The binder covered a largely helical face of the Photosystem II 11 kDa protein from flowering plants (Mesangiospermae), where hydrophobic and charged side chains lay side by side next to a short proline-containing loop. It was a 64-residue minibinder with three helices, the third of which made most of the starting contacts. All structures and effects described here came from computational prediction, not from measurement.

Target sequence: MISEPVKAVDKADDNQQDDSVLGPIKSLFDPNEKTKSGKVLPKAYLKSAREVLKTLRESLKEDPQDMSKFRRTADAAKESIRDYLSNWRGQQAVTKEESYVKLEEVFRSLARFYSKAGPSASLSDEVKSEILHDLDVVEEYL

Starting binder sequence: MSEAEKELQKELRKAIREARKRGEDPDPALKRVAERYRKSGKVKERVTGYVVLIMLLVYIFLDQ

Structure prediction before any mutation:
Amino acid sequence: MISEPVKAVDKADDNQQDDSVLGPIKSLFDPNEKTKSGKVLPKAYLKSAREVLKTLRESLKEDPQDMSKFRRTADAAKESIRDYLSNWRGQQAVTKEESYVKLEEVFRSLARFYSKAGPSASLSDEVKSEILHDLDVVEEYL
Amino acid sequence: MSEAEKELQKELRKAIREARKRGEDPDPALKRVAERYRKSGKVKERVTGYVVLIMLLVYIFLDQ
Repeated sequence: MISEPVKAVDKADDNQQDDSVLGPIKSLFDPNEKTKSGKVLPKAYLKSAREVLKTLRESLKEDPQDMSKFRRTADAAKESIRDYLSNWRGQQAVTKEESYVKLEEVFRSLARFYSKAGPSASLSDEVKSEILHDLDVVEEYL
Repeated sequence: MSEAEKELQKELRKAIREARKRGEDPDPALKRVAERYRKSGKVKERVTGYVVLIMLLVYIFLDQ
């Protein structure tokens, strides 16, 4: 349908200088980012996962002096998690990544806890600390 | 668990079942139920603040 791949191959065979000139231009449009661990992952994935970490950590602080802020942060965590799962759950580009696997473990741990204890149960300080530690691990791979 | 919390749980599970039957996103129905109980004052605000997130995670990961 489009003949451009043949021309690109011919350019790559003929002249590396075309790759050098296009390199900086391609970086402006590159949908990927290199993480702290050296992995190259989609920018949209990293942004979404980082937003989940931010909002979930904030939601777990539970400032009792400002319940309006608490409700906003709980809703923000919900929305960021909904967006993350909607876009990235099951996507082969990320399903093997340590951040993805660990985040799913966090979500399943929360779901399992509340399924047994009921939706009105309180997280103990110990369980909150475990979740926060797991989020720190996730962040190491983002 | 208080009687109001038991009723909240029952209504949230009902909202999830109805959303599954209709193939709909349960979030709006969960939010309406949670807001009703928050306004009533019968359930702690902390509970109603988390419950929508909690029930979505249960819906997605556990409720089969």

Each mutant was compared with the template, meaning the best design up to that point, initially the starting binder. Changes always refer to binder residues, and residues of the target are marked as such.

Q9W+L62D was predicted to bind better than the starting binder. In helix 1, Q9 had touched only target P119, whereas W9 lay against target Y114, S115, G118 and P119, suggesting that a broad ring suited this junction of helix and loop. In the binder's tail, D62 exchanged the leucine's packing on target A111 and R112 for a hydrogen bond to target S115. Either change could have supplied the gain, and both entered the template.

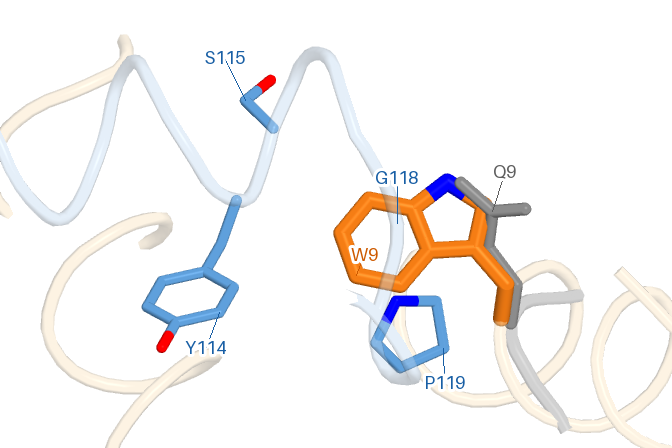
Q9W beside target Y114, S115, G118 and P119, with the old side chain in gray, the new one in orange and target residues in blue. The close-ups each come from a single predicted structure, whose polar contacts are dashed; the discussion ignores those that don't recur across predictions.

L53V+F61Y was predicted to bind far worse. In helix 3, the shorter V53 kept target K78 but no longer reached target A77. Y61 retained the phenylalanine's contacts with target L85, E104, F107 and R108 but lost target R89. Reduced packing at position 53 or a poorly accommodated hydroxyl at 61 may have been responsible.

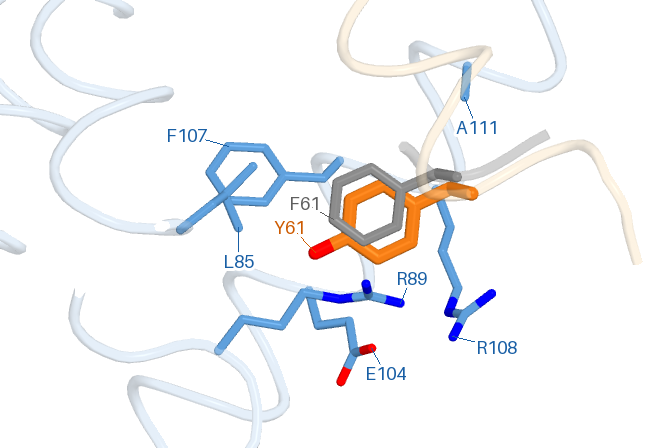
F61Y among target L85, R89, E104, F107 and R108.

I54D+V58I was predicted to impair binding severely. Position 54 still lay against target Y114, but now presented a carboxylate to the ring, probably at a cost in desolvation. The larger I58 kept target S115 while exchanging target A111 for Y114, and binder Y50 lost its own contact with that tyrosine.

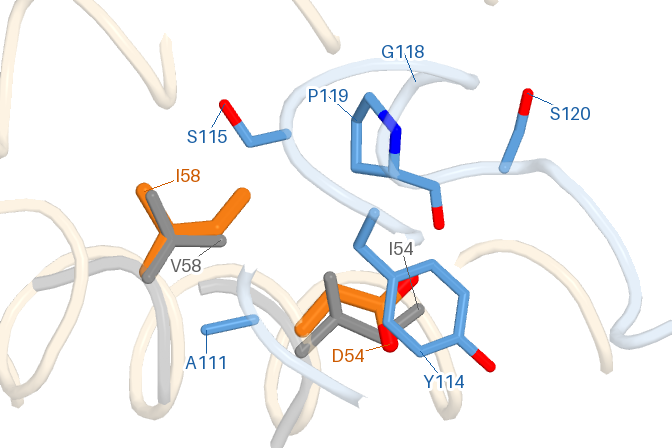
I54D and V58I near target A111, Y114, S115 and P119.

For D27F+R46H, predicted binding was much worse. In helix 2, F27 still touched target R82 but gave up the aspartate's salt bridge to target K78, along with its unfavorable proximity to target E79. In helix 3, H46 kept target F70 but lacked the arginine's packing on target M67 and hydrogen bond to the target S120 backbone. Either lost polar interaction could have mattered.

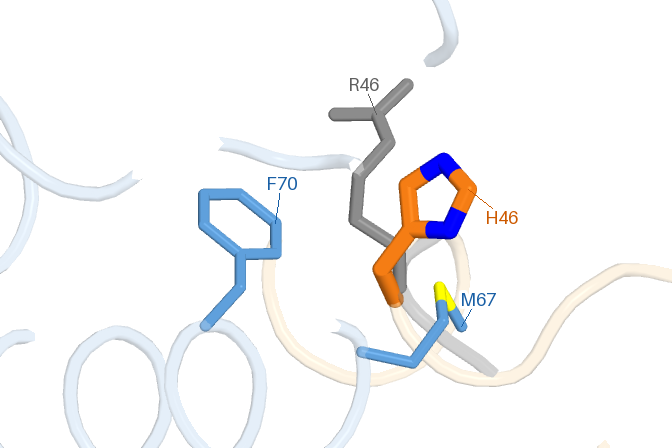
R46H beside target M67 and F70, with the old binder superimposed on the new pose.

G49A+L57F left predicted binding about the same. A49 rested on target F70 and R71, which the glycine had only grazed, and F57 added target I81 to the leucine's contacts with target F107, L110 and A111. Losses elsewhere, including that of binder V58 with target A111, may have offset the added packing. Neither change was retained.

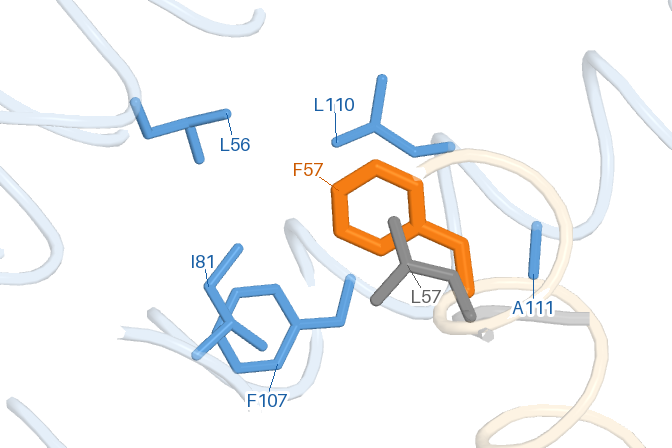
L57F among target I81, F107, L110 and A111.

The mutant L53I+F61E was predicted to bind far worse. I53 only brushed target A77 and K78, against which the leucine had packed. E61 abandoned the phenylalanine's site around target L85 and F107, remaining in marginal contact with target R108 and A111. A charged side chain was presumably a poor substitute for a ring on this partly hydrophobic patch.

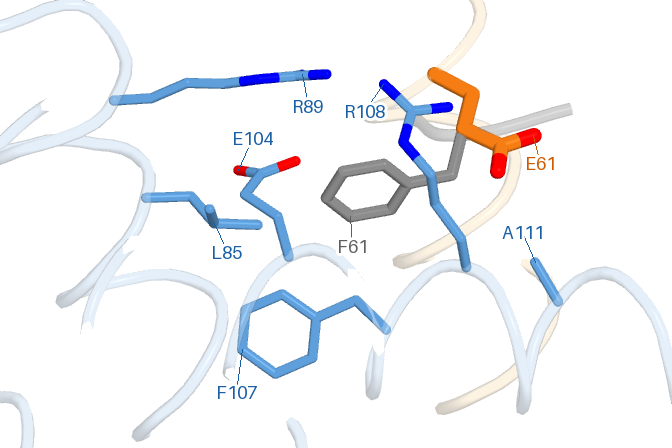
F61E with target L85, R89, F107, R108 and A111.

L56G+F61D was predicted to impair binding greatly. G56 lost the leucine's contact with target R82, and the binder shifted on the target. D61 formed salt bridges with target R89 and R108 in place of the aromatic packing. Pairing with these arginines apparently could not compensate for the removal of both hydrophobic side chains, and glycine may also have destabilized helix 3.

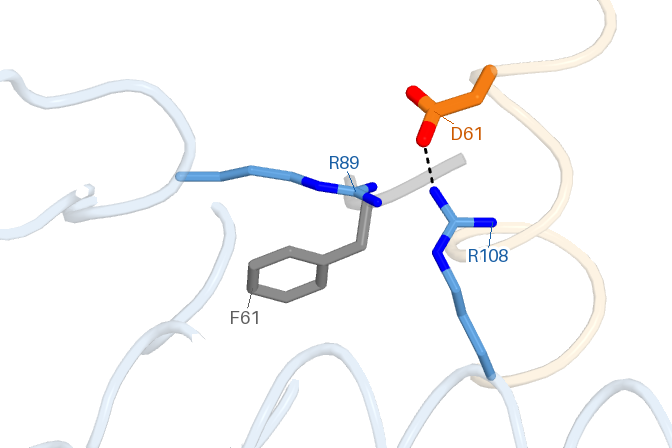
F61D beside target R89 and R108, with the old binder superimposed on the new pose.

Much worse binding was predicted for Y50L+V58I. Y50 had spanned target F70, A74 and Y114, of which L50 reached only the last. I58 touched target A111 and S115 as the valine had, although neighboring binder L57 lost target A111. Loss of the ring was a plausible cause, but V58I had also appeared in an earlier impaired mutant and could have contributed.

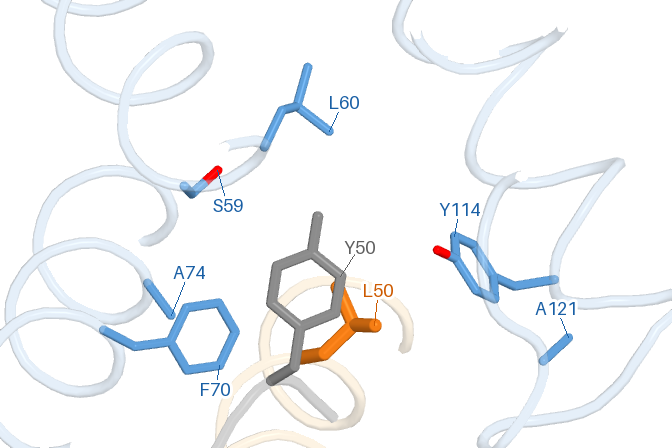
Y50L among target S59, F70, A74 and Y114.

D27E+V58Y was predicted to bind worse. E27 preserved the salt bridge to target K78 and added another to target R82, while remaining near the like charge of target E79. Y58 scarcely met target A111 and S115, and binder W9 lost target S115. The tyrosine was perhaps too large to settle where the valine had sat.

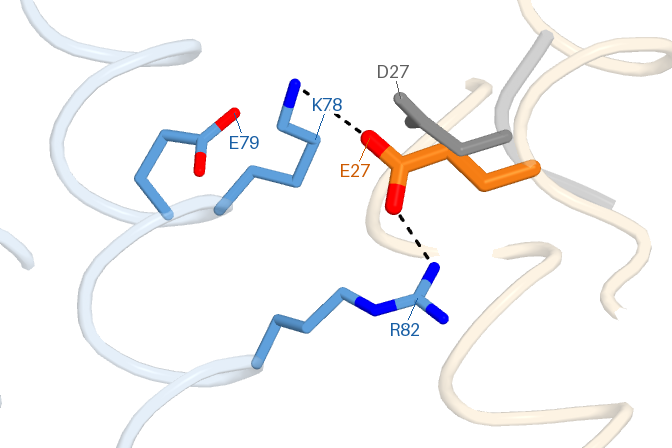
D27E beside target K78, E79 and R82.

With R13H+L53D, the binder was predicted to bind far worse. In the template, R13 of helix 1 had hydrogen-bonded to the side chain and backbone of target S115, and L53 had rested on target A77 and K78. The mutant could not be placed reliably on the target, so no new contacts were available to explain the result.

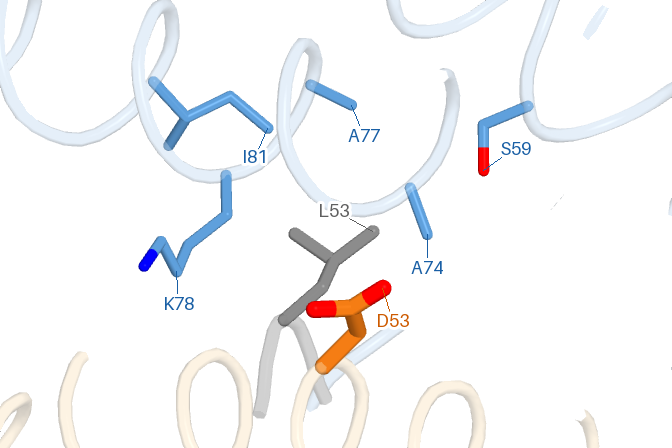
L53D near target A74, A77, K78 and I81, with the mutant superimposed on the template's pose.

V51M+L53F was predicted to improve binding. M51 packed against target P119, which the valine had hardly reached, and F53 kept target K78 while moving from target A77 to I81. The binder also repositioned: its R46 gained a salt bridge to target D75 while approaching the like charge of target R71, and its D25 lost a salt bridge to target R82. The longer nonpolar side chains may have allowed a better fit, although their effects were not separated. Both were carried forward.

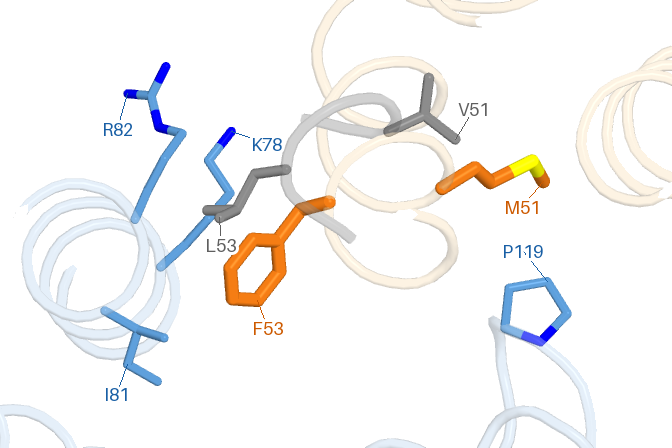
V51M and L53F with target K78, I81, R82 and P119, the old binder being superimposed on the new pose.

Against this template, R46Q+F61W was predicted to bind much worse. Q46 lost the salt bridge to target D75 and moved from target R71 to F70. W61 touched the same target residues as the phenylalanine, but the binder shifted, and its R13 lost the hydrogen bond to the target S115 backbone. The missing charge or the bulkier ring could have caused the displacement.

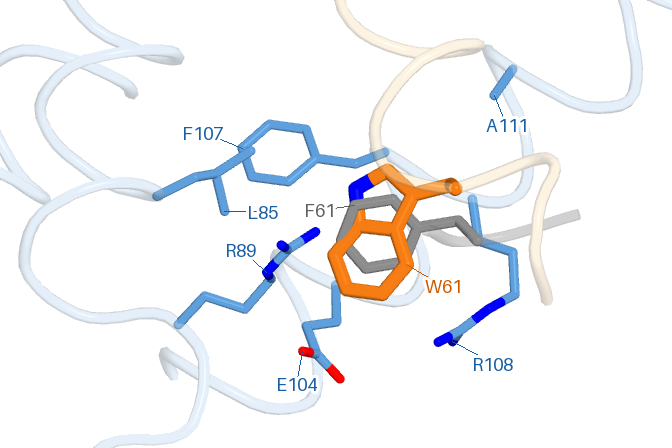
F61W among target L85, E104, F107 and R108.

I54V+I60D was predicted to impair binding sharply. The shorter V54 held target Y114 but not P119, and D60 replaced the isoleucine's packing on target R89 with a backbone hydrogen bond to it. The binder moved, and its W9 lost target G118. Salt bridges from binder D25 and D27 to target R82 formed but apparently did not offset the lost packing.

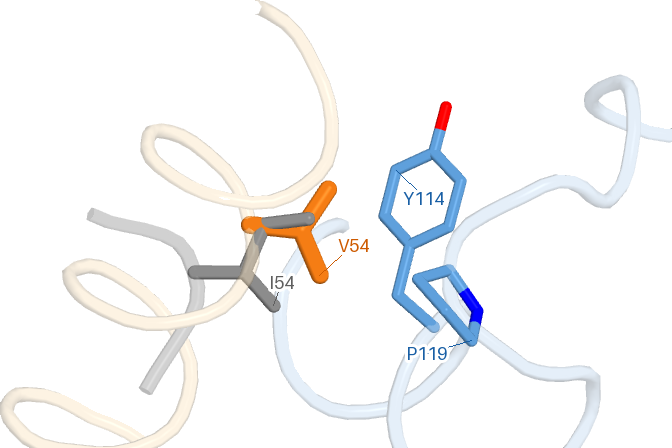
I54V beside target Y114 and P119.

G49E+Y50W was predicted to bind better. Y50 had packed against target A74, D75 and K78, with hydrogen bonds to target A74 and D75. W50 instead stretched from target K78 to Y114 and P119 and hydrogen-bonded to the backbone of that proline. E49, like the glycine, only skimmed target K78. The contacts pointed to the indole, which joined the target's helices to its loop, but a contribution from E49 could not be excluded. Both changes joined the template.

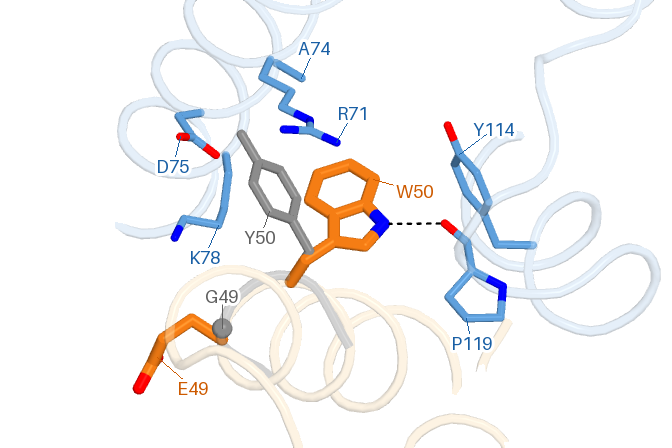
G49E and Y50W with target A74, D75, K78, Y114 and P119.

I60K+D63P made no appreciable difference to predicted binding. K60 lay against target R89 as the isoleucine had, probably through its aliphatic stem, and added a backbone hydrogen bond to it. Position 63, in the tail, had no persistent contact with the target before or after. The template was kept.

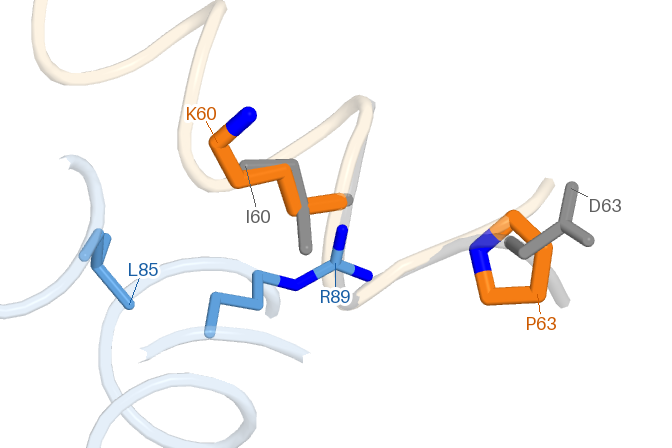
I60K and D63P with target L85 and R89.

For F53W+V58L, binding was predicted to be far worse. W53 kept target K78 and I81 but lost the phenylalanine's contact with target R82, while binder W50 parted from target K78. L58 touched target S115 in addition to A111. Either enlarged side chain may have exceeded the room available.

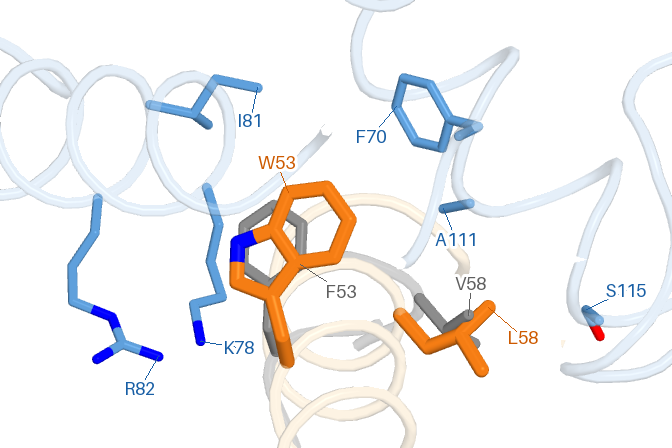
F53W and V58L with target K78, I81, R82, A111 and S115.

E49Q+V58F was predicted to impair binding severely. Q49 stayed at the fringe of target K78, now without a complementary charge, and F58 lay on target S115 instead of A111. As with tyrosine at this position, a ring seemed unable to take the valine's place against the alanine, although the lost charge may also have counted.

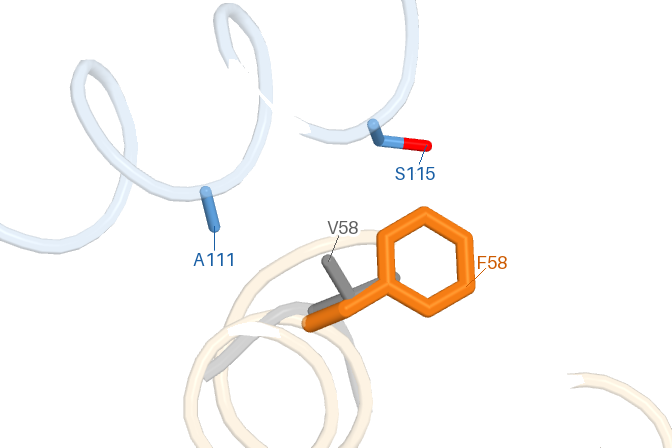
V58F beside target A111 and S115.

K14A+I60K was predicted to bind about as well as the template and was not adopted. Position 14 in helix 1 made no lasting target contact as either residue. K60 again packed against target R89 and formed a backbone hydrogen bond to it, with any benefit perhaps cancelled by their like charges.

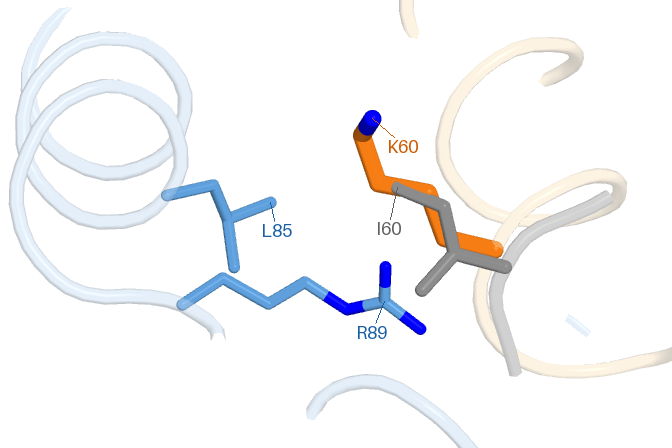
I60K near target L85 and R89.

E49V+I60V was predicted to bind worse. V49 packed on target K78, which the glutamate had only grazed, while binder W50 lost contact with that lysine. V60 still touched target R89, but adjacent binder F61 lost its backbone hydrogen bond to target R108. The cost may thus have come from disturbing the neighboring aromatic residues.

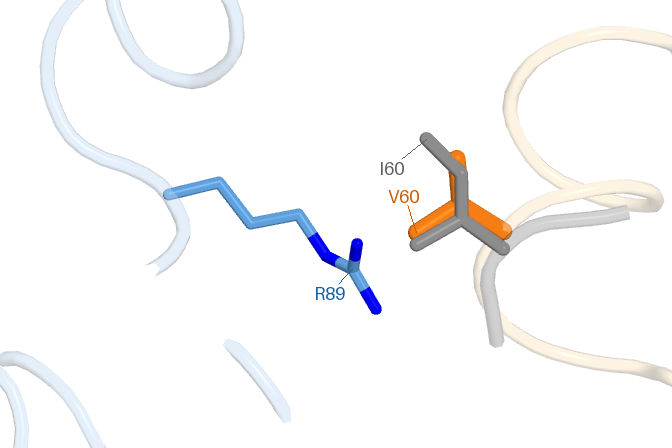
I60V beside target R89.

The best design overall was Q9W+G49E+Y50W+V51M+L53F+L62D. It was predicted to bind far better than the starting binder, and its interface was modelled with confidence.

Final binder sequence: MSEAEKELWKELRKAIREARKRGEDPDPALKRVAERYRKSGKVKERVTEWMVFIMLLVYIFDDQ

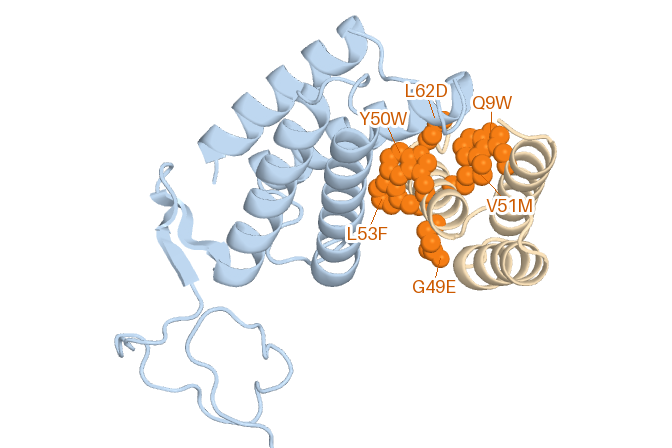
The whole final complex, with the target in pale blue, the binder in pale orange and side chains that differ from the start as orange spheres.

Taken together, the predictions favored a binder that covered this target with aromatic and aliphatic side chains of well-matched size, although preferences at single positions remained inferences because changes came in pairs. Around target Y114 and P119, they favored tryptophan at binder positions 9 and 50, methionine at 51 and isoleucine at 54, with binder R13 hydrogen-bonding to target S115. They favored phenylalanine at 53, against target K78, I81 and R82, and at 61, against target L85, E104, F107 and R108. A small valine suited position 58, opposite target A111. At the margins, the favored design carried acidic residues at 49 and 62, and position 60 accepted isoleucine or lysine against target R89.

The predictions disfavored mutants with acidic residues at the packing positions 53, 54 and 61, even when salt bridges formed, as well as those that replaced binder R46 or shortened position 50 or 54. Size alone did not improve predicted binding, since every mutant with a residue larger than valine at 58, tryptophan at 53, or tyrosine or tryptophan at 61 fared worse than its template.